Client: The target is an HTH hxlR-type domain-containing protein: MDDRWSLHIVRALAFGAARYTAILRAVGSPRDVLAARLRSLTDAGVVRAVPGEGRPAGYELTSKGRDLAQVILVLKKWGDLYGDPDMQRLEIFHDDCGHEFVAELHCRACGRGLVPGSLSTASETEAPGRLDVNL

The starting nanobody, numbered sequentially rather than by an antibody scheme, is: QVQLQESGGGLVQAGGSLRLSCAASGRTSGLFAMAWFRQTPGKEREFVAAINLNGGDTLYADSVKGRLTISRGNAKNTVSLQMNVLKPDDTAVYYCAALDFGLFWYRWYWGQGTQVTVSS

In silico complex, binder last:
Amino acid sequence: MDDRWSLHIVRALAFGAARYTAILRAVGSPRDVLAARLRSLTDAGVVRAVPGEGRPAGYELTSKGRDLAQVILVLKKWGDLYGDPDMQRLEIFHDDCGHEFVAELHCRACGRGLVPGSLSTASETEAPGRLDVNL
Amino acid sequence: QVQLQESGGGLVQAGGSLRLSCAASGRTSGLFAMAWFRQTPGKEREFVAAINLNGGDTLYADSVKGRLTISRGNAKNTVSLQMNVLKPDDTAVYYCAALDFGLFWYRWYWGQGTQVTVSS
């Protein structure tokens, strides 16, 4: 799957695009590519079509799609820090507090952030040890 | 870094036609759109037309609708501006521009400009 179009669609919907033509302008893909990708994202449960007469009135993210948008926002944090310094970044503001929004990962159980080397996996068969996550 | 090369400017009589071309080179993989702007002395640069490089969707300033047409060229990352029924008011330096746009990061690149002069 060429995921660049899918991520752009999710971004467009996350920031308020809803009608097909608004999504098309935000994504910049060929029309047939957008139509096919919207169908694929709908089949995967990431987006849903909003009912209209004869054709959808628009599209919106599902709960699955909104969760994927969170992944994309973590990617933005990384790209803002380590990406090409000659590129300008889009600023995202949190409407509730008025500050710039920056995504962070925390453990749901203990509230602490990710510490390198603090993750492991379990296997009951041929995995002899933990996955080394020291990045 | 993206370099833009315009061509096709010149002197033309009112009612005539010109075709401008622009080619992008360098790191072009992130290019989202290319566009034409124009500027007369003492005024701000004015948007003329834009096209999405992958989708081909176009946008025009109201002042040029029906007379100027942007299209993708035969070569990759090339656009042209077909200018018909030219008027003295179309006299300007025409700039090619390219927008590199990723998911959340962007940059505009600009050409050197090409002079279009429409004599009455």

Consultant: All structures and binding outcomes here are computed predictions, not measurements.

Client: Does G55Q+W105T impair binding of this nanobody to the target?

Consultant: Yes, predicted binding is severely impaired. In the binder's CDR2, Gly55 makes a backbone hydrogen bond with target Gly28. In CDR3, Trp105 rests against target Lys76, Gly79, Met87 and Arg89 and hydrogen-bonds to Asp80. The variant cannot be placed reliably. Threonine is probably too small to replace that ring, though either change could be responsible. The starting design remains the template, the best so far, on which each trial builds.

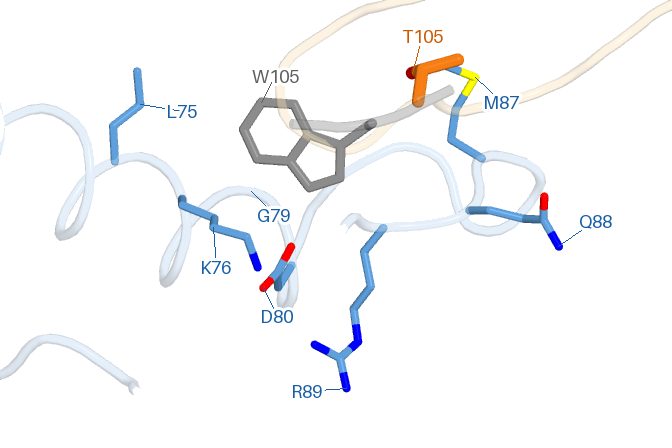
W105T laid onto the template's pose near target Lys76, Asp80 and Met87, with the old side chain gray, the new one orange and target residues blue. Dashes in these pictures mark polar contacts in a single prediction; a bond that most other predictions lack is treated as absent in the text.

Client: Does binding get worse or better with G55D+Y106S?

Consultant: Much worse, most likely. Binder Tyr106 in CDR3 lies against target Gln88 and Leu90 and hydrogen-bonds with Gln88, partly backbone to backbone. No dependable pose emerges for the variant. Serine removes the aromatic surface, while aspartate may disturb the backbone at binder position 55, and the two effects cannot be separated.

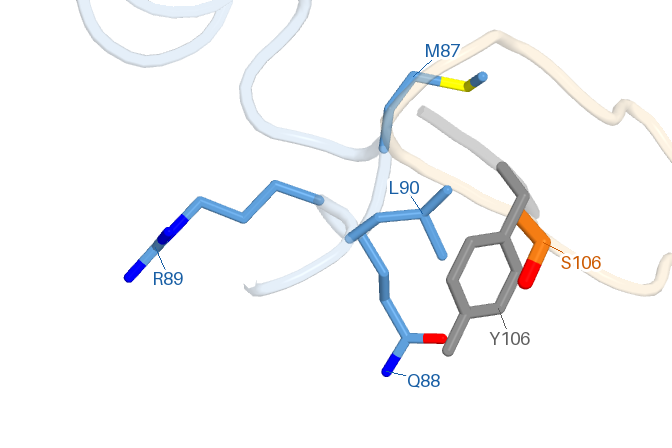
Y106S laid onto the template's pose, beside target Gln88 and Leu90.

Client: Does N54Y+F101R strengthen or weaken the complex?

Consultant: It is predicted to strengthen it, and both changes enter the template. Binder Asn54 touches only target Trp5, whereas tyrosine also reaches Pro30 and hydrogen-bonds to Arg4. Binder Phe101 leans on target Arg11 and Leu90, whereas arginine hydrogen-bonds to the Val27 backbone. The hydrogen bond to target Gly28 passes from binder Gly55 to Asn52, and binder Tyr106 loses some contact. A broader ring and a long hydrogen-bond donor both seem suitable, but neither earns the credit alone.

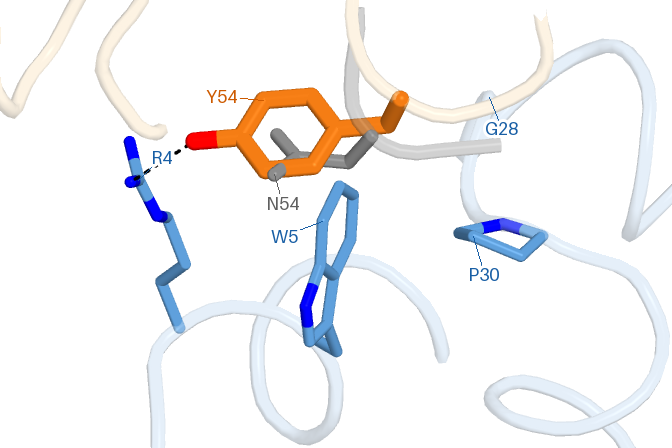
N54Y with target Arg4, Trp5, Gly28 and Pro30.

Client: Is the Y106D variant a poorer binder than the template?

Consultant: Yes, a far poorer one in the prediction. Binder Tyr106 pairs backbones with target Gln88 and rests against it; with aspartate, the binder has no convincing placement. Aspartate lacks the ring and brings negative charge toward a target loop containing Asp84 and Asp86, either of which could hurt.

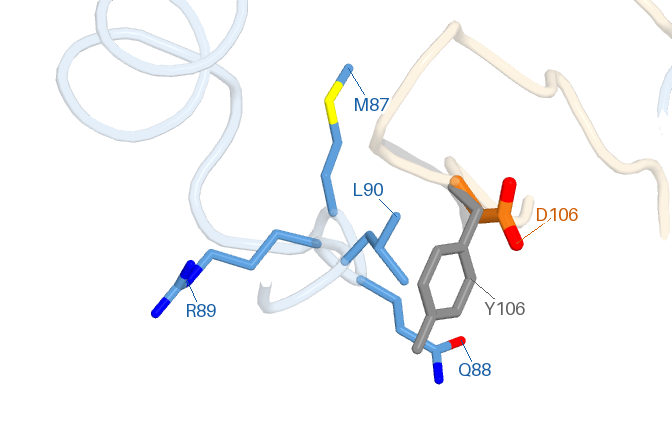
Y106D beside target Met87, Gln88, Arg89 and Leu90.

Client: Is Y54W+F104M neutral as far as binding goes?

Consultant: No, it is predicted to be highly detrimental. Binder Phe104 in CDR3 nestles among target Arg11, Ile72, Leu73, Lys76 and Ile92 and pairs backbones with Leu90. The variant's pose is too uncertain to read. Flexible methionine may fill that space less well than a flat ring, and tryptophan lacks tyrosine's hydroxyl for bonding to target Arg4. Either could be the cause.

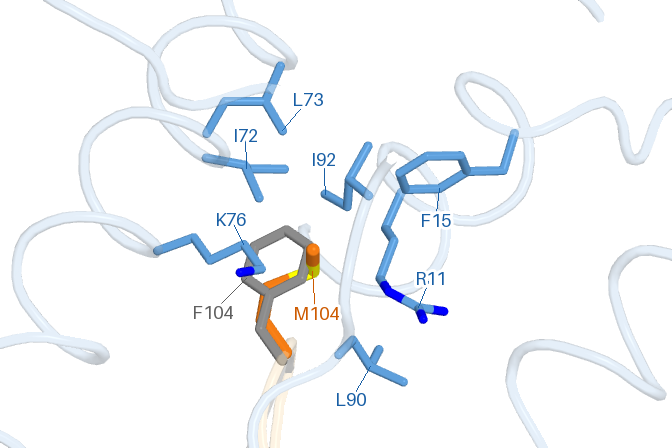
F104M among target Arg11, Ile72, Lys76 and Leu90.

Client: Does S29D impair binding?

Consultant: No, predicted binding is left about the same, and the template keeps serine. Binder Ser29 in CDR1 hydrogen-bonds through its backbone to target Arg4, while aspartate only grazes that residue. The opposite charges form no salt bridge, and the original bond appears dispensable.

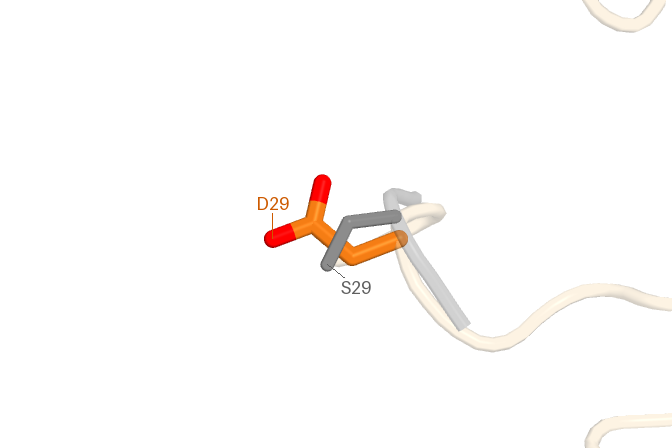
S29D on the binder, with no target residue near enough to be drawn.

Client: Can you tell me whether binding gets worse or better with Y106W?

Consultant: Better, most likely, so Trp106 joins the template. In the model it keeps tyrosine's backbone pairing and packing with target Gln88, adds a hydrogen bond to that residue, and spreads onto Arg89 and Leu90. The larger ring seems to cover this loop more fully, although binder Phe104 loses touch with target Ile92.

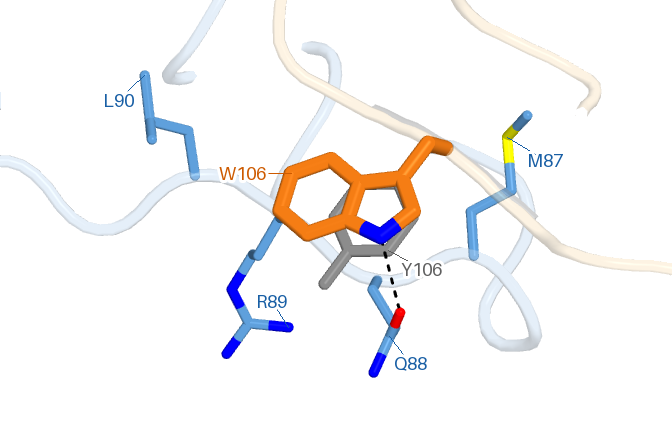
Y106W alongside target Gln88, Arg89 and Leu90.

Client: Does G55N+G102L strengthen or weaken the complex?

Consultant: It strengthens the modelled complex, and both changes carry forward. Binder Gly55 only brushes target Pro30, while asparagine hydrogen-bonds to the backbone of target Gly28 and Ser29. Binder Gly102 hardly reaches target His8, while leucine settles against Met87. Binder Arg101 also gains contact with target His8, and binder Ser29 bonds to target Arg4. An amide suits exposed backbone and leucine suits a greasy methionine, but their separate shares are unknown.

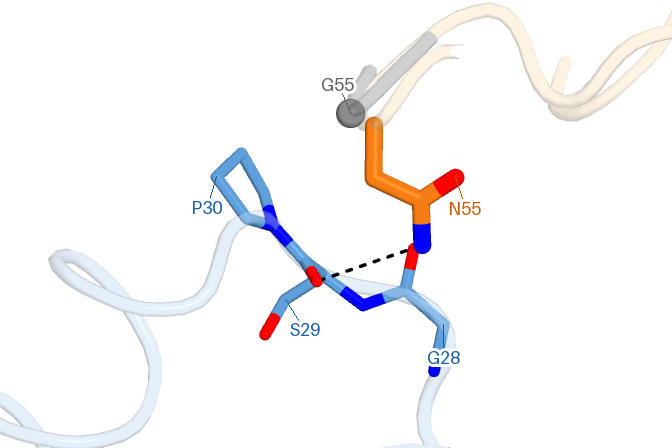
G55N with target Gly28, Ser29 and Pro30.

Client: Is the Y54D variant a poorer binder than the template?

Consultant: Yes, it is expected to be much poorer. Aspartate turns tyrosine's hydrogen bond with target Arg4 into a salt bridge and still touches Trp5, but gives up Pro30. CDR3 contacts shift too: despite some gains, binder Asp100 and Leu102 leave target Met87, and binder Leu103 leaves target Ile72. The charge pair apparently cannot repay the lost packing.

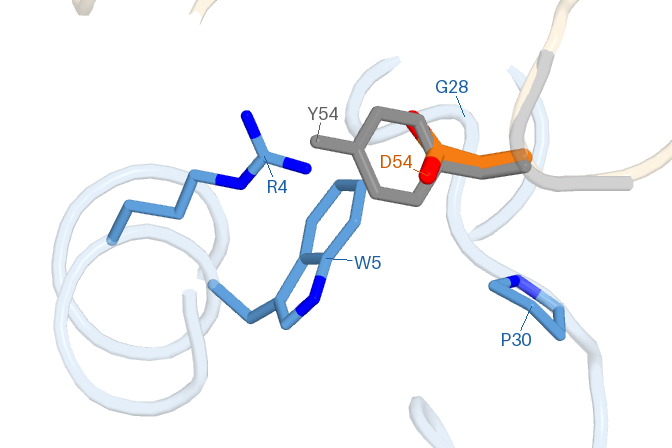
Y54D near target Arg4, Trp5 and Pro30.

Client: Is N52Y+N55Q neutral for binding?

Consultant: No, it is computed to be very detrimental. Both binder asparagines hydrogen-bond to the target backbone at Gly28, with Asn55 also reaching target Ser29. Tyr52 finds no stable contact, while Gln55 rests on target Gly28 and bonds to the Leu24 backbone instead. Short amides may have the reach this loop needs, though neither change is tested alone.

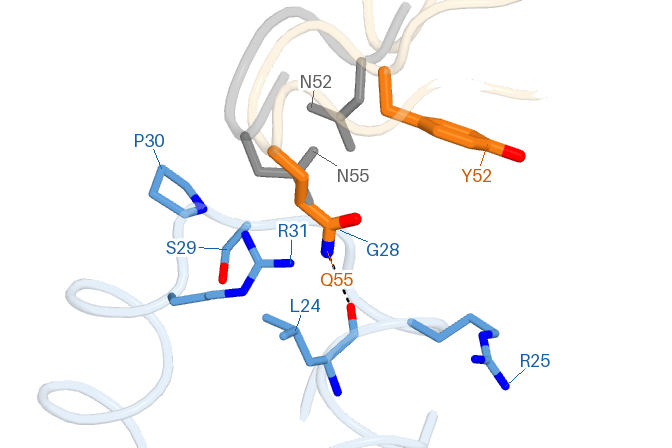
N52Y+N55Q with target Leu24, Gly28, Ser29 and Pro30.

Client: Does R101Q+R107Y impair binding?

Consultant: Yes, predicted binding drops sharply. Binder Arg101 touches target His8 and bonds to the Val27 backbone, while binder Arg107 lies against target Asp86 and Met87, forming a salt bridge with Asp86. The variant has no trustworthy pose. Glutamine is shorter than arginine and tyrosine cannot keep the salt bridge, so both are plausible culprits.

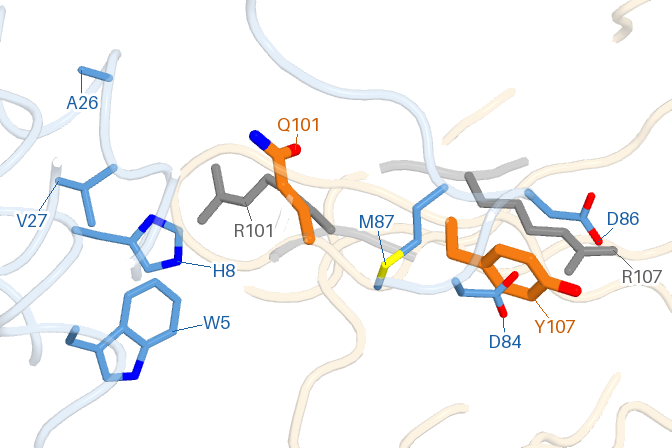
R101Q+R107Y with target His8, Val27, Asp86 and Met87.

Client: Does binding get worse or better with W106D?

Consultant: Far worse, by the prediction. Aspartate keeps the backbone pairing with target Gln88 but loses tryptophan's additional hydrogen bond and its packing across Gln88, Arg89 and Leu90. Some contacts elsewhere fall away too. Together with Y106D, this suggests that backbone pairing is not enough here without a broad side chain over the loop.

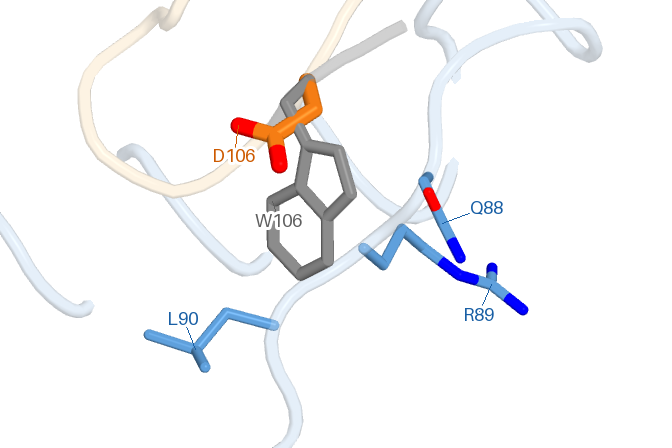
W106D beside target Gln88, Arg89 and Leu90.

Client: Does F104Q+R107N strengthen or weaken the complex?

Consultant: It greatly weakens the predicted complex. Binder Phe104 sits among target Arg11, Ile72, Lys76 and Leu90, and binder Arg107 pairs with target Asp86. No reliable arrangement emerges afterward. Polar glutamine probably suits those hydrocarbon surfaces poorly, and asparagine has no charge to offer, but the blame cannot be divided.

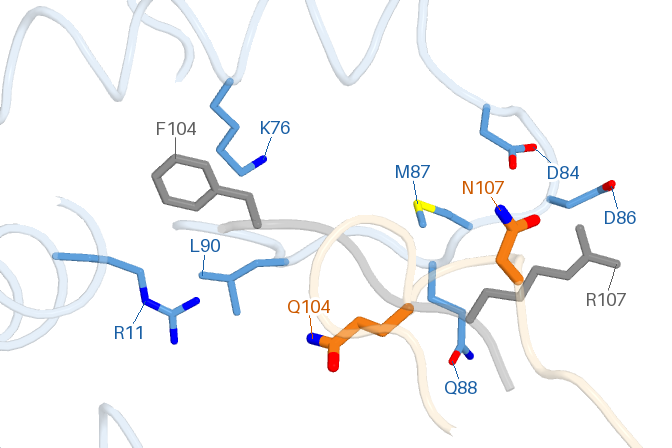
F104Q+R107N laid onto the template's pose, with target Arg11, Lys76, Asp86 and Leu90.

Client: Is the R101F variant a poorer binder than the template?

Consultant: Yes, far poorer, as modelled. Binder Arg101 contacts target His8 and hydrogen-bonds to the Val27 backbone; phenylalanine's side chain cannot donate such a bond, and the pose becomes uncertain. The starting design does have a pose with Phe101, so the cost of restoring it probably depends on the other changes now present.

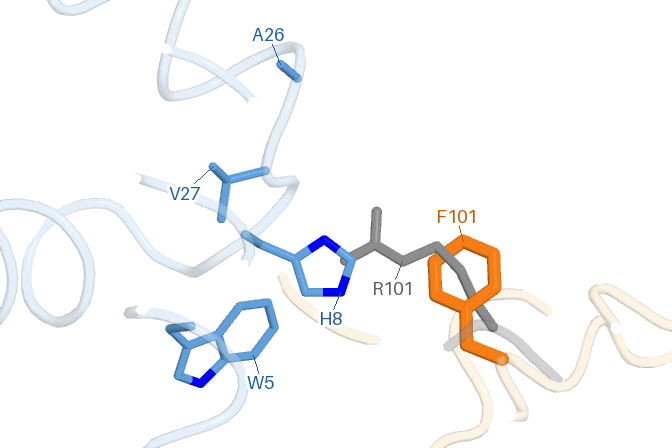
R101F laid onto the template's pose, near target Trp5, His8 and Val27.

Client: Is Y54K+R101H neutral as far as binding goes?

Consultant: No, it is predicted to do great harm. Binder Lys54 still touches target Trp5, but loses Pro30 and puts a positive charge beside Arg4, where tyrosine offers a hydrogen bond. Binder His101 only skims target His8 and lacks arginine's bond to Val27. CDR3 also loses packing on target Met87 and Ile72. Repulsion and shorter reach may both contribute.

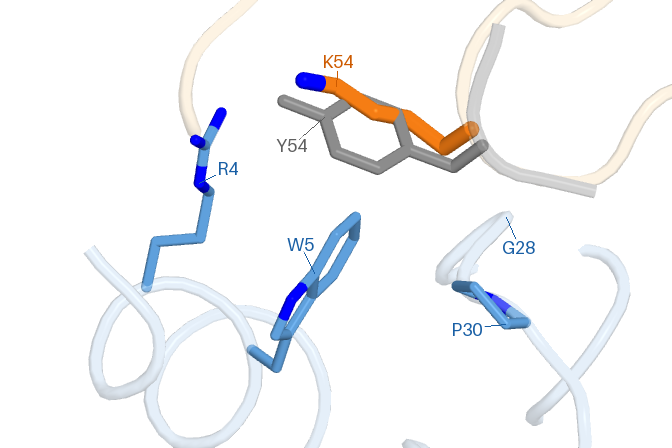
Y54K with target Arg4, Trp5 and Pro30.

Client: Does F32W impair binding?

Consultant: Yes, predicted binding is impaired, though less drastically than in the previous trial. Binder Phe32 in CDR1 lies on target Gly28, whereas tryptophan meets Trp5 and His8. Binder Tyr54 loses target Pro30, and binder Arg101 leaves target His8 while gaining a bond to the Ala26 backbone. The bulkier ring may unsettle its neighbours.

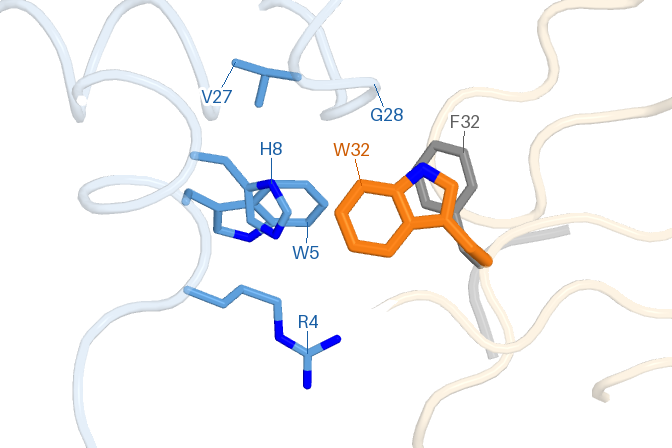
F32W among target Trp5, His8 and Gly28.

Client: Can you tell me whether binding gets worse or better with L103F?

Consultant: Much worse, according to the prediction. Binder Leu103 fits among target Leu7, His8, Arg11 and Ile72, its backbone bonding to Arg11. Phenylalanine contacts Arg4, Leu7 and His8 instead, and the backbone bond moves to His8. Binder Asp100 and Leu102 also lose target Met87. Both side chains are hydrophobic, so shape seems to matter between these helices.

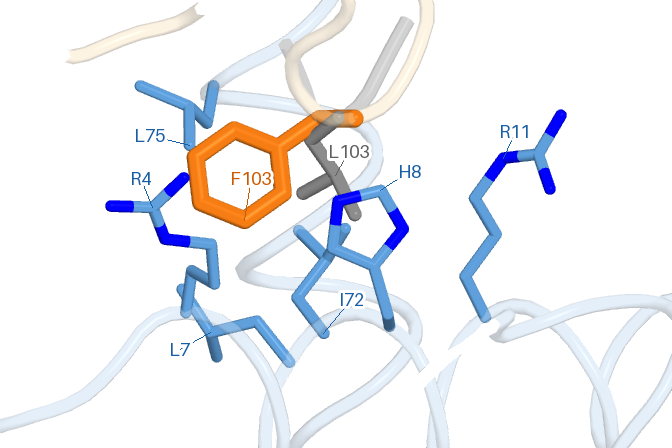
L103F with target Arg4, Leu7, His8, Arg11 and Ile72.

Client: Does G30A+R101S strengthen or weaken the complex?

Consultant: It weakens the modelled complex greatly, and the binder sits differently. Binder Gly30 has no lasting contact, while alanine's backbone bonds to target Arg11. Binder Ser101 trades arginine's contacts with target His8 and Val27 for a hydrogen bond to Arg11 and contact with Phe15. These new contacts belong to another pose and do not by themselves explain the loss.

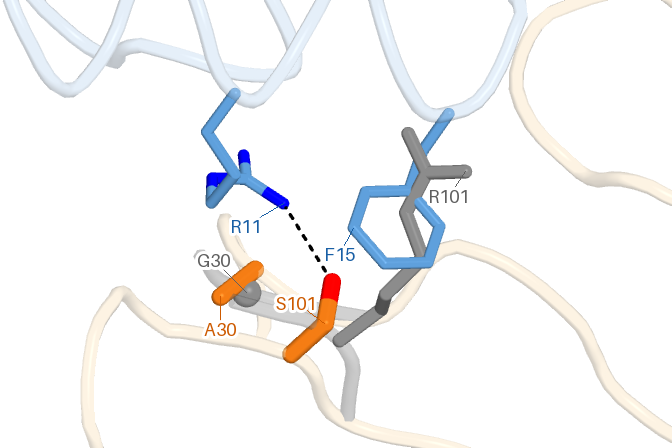
G30A+R101S with the old binder laid onto the new pose, beside target Arg11 and Phe15.

Client: Which design comes out best overall?

Consultant: The one carrying N54Y+G55N+F101R+G102L+Y106W. It is predicted to bind far better than the starting design, with moderate confidence in its interface. Its sequence is: QVQLQESGGGLVQAGGSLRLSCAASGRTSGLFAMAWFRQTPGKEREFVAAINLYNGDTLYADSVKGRLTISRGNAKNTVSLQMNVLKPDDTAVYYCAALDRLLFWWRWYWGQGTQVTVSS

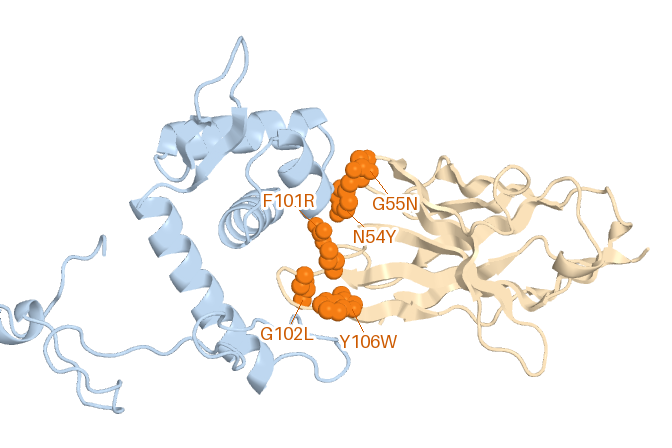
The whole final complex, with the target pale blue, the binder pale orange and side chains that differ from the start as orange spheres.

Client: What does this target want from a binder?

Consultant: The predictions favor a hydrophobic CDR3 core: Leu103 between the target helices bearing Leu7 and Ile72, Phe104 and Trp105 around target Lys76, and a large aromatic, Trp106, across target Gln88 to Leu90. Flanking it, binder Arg101 reaches the target's Val27 backbone, Leu102 covers target Met87, and Arg107 pairs with target Asp86.

In the other loops, they favor Tyr54 against target Arg4, Trp5 and Pro30, with Phe32 and the short amides Asn52 and Asn55 around target Gly28. Single changes support the choices at binder positions 32, 54, 101, 103 and 106; the others rest on contacts and paired changes.

They disfavor aspartate at binder position 54 or 106, bulkier side chains at 32 or 103, and giving up Arg101. A new salt bridge or a larger ring appears to be a poor trade when it costs the surrounding packing.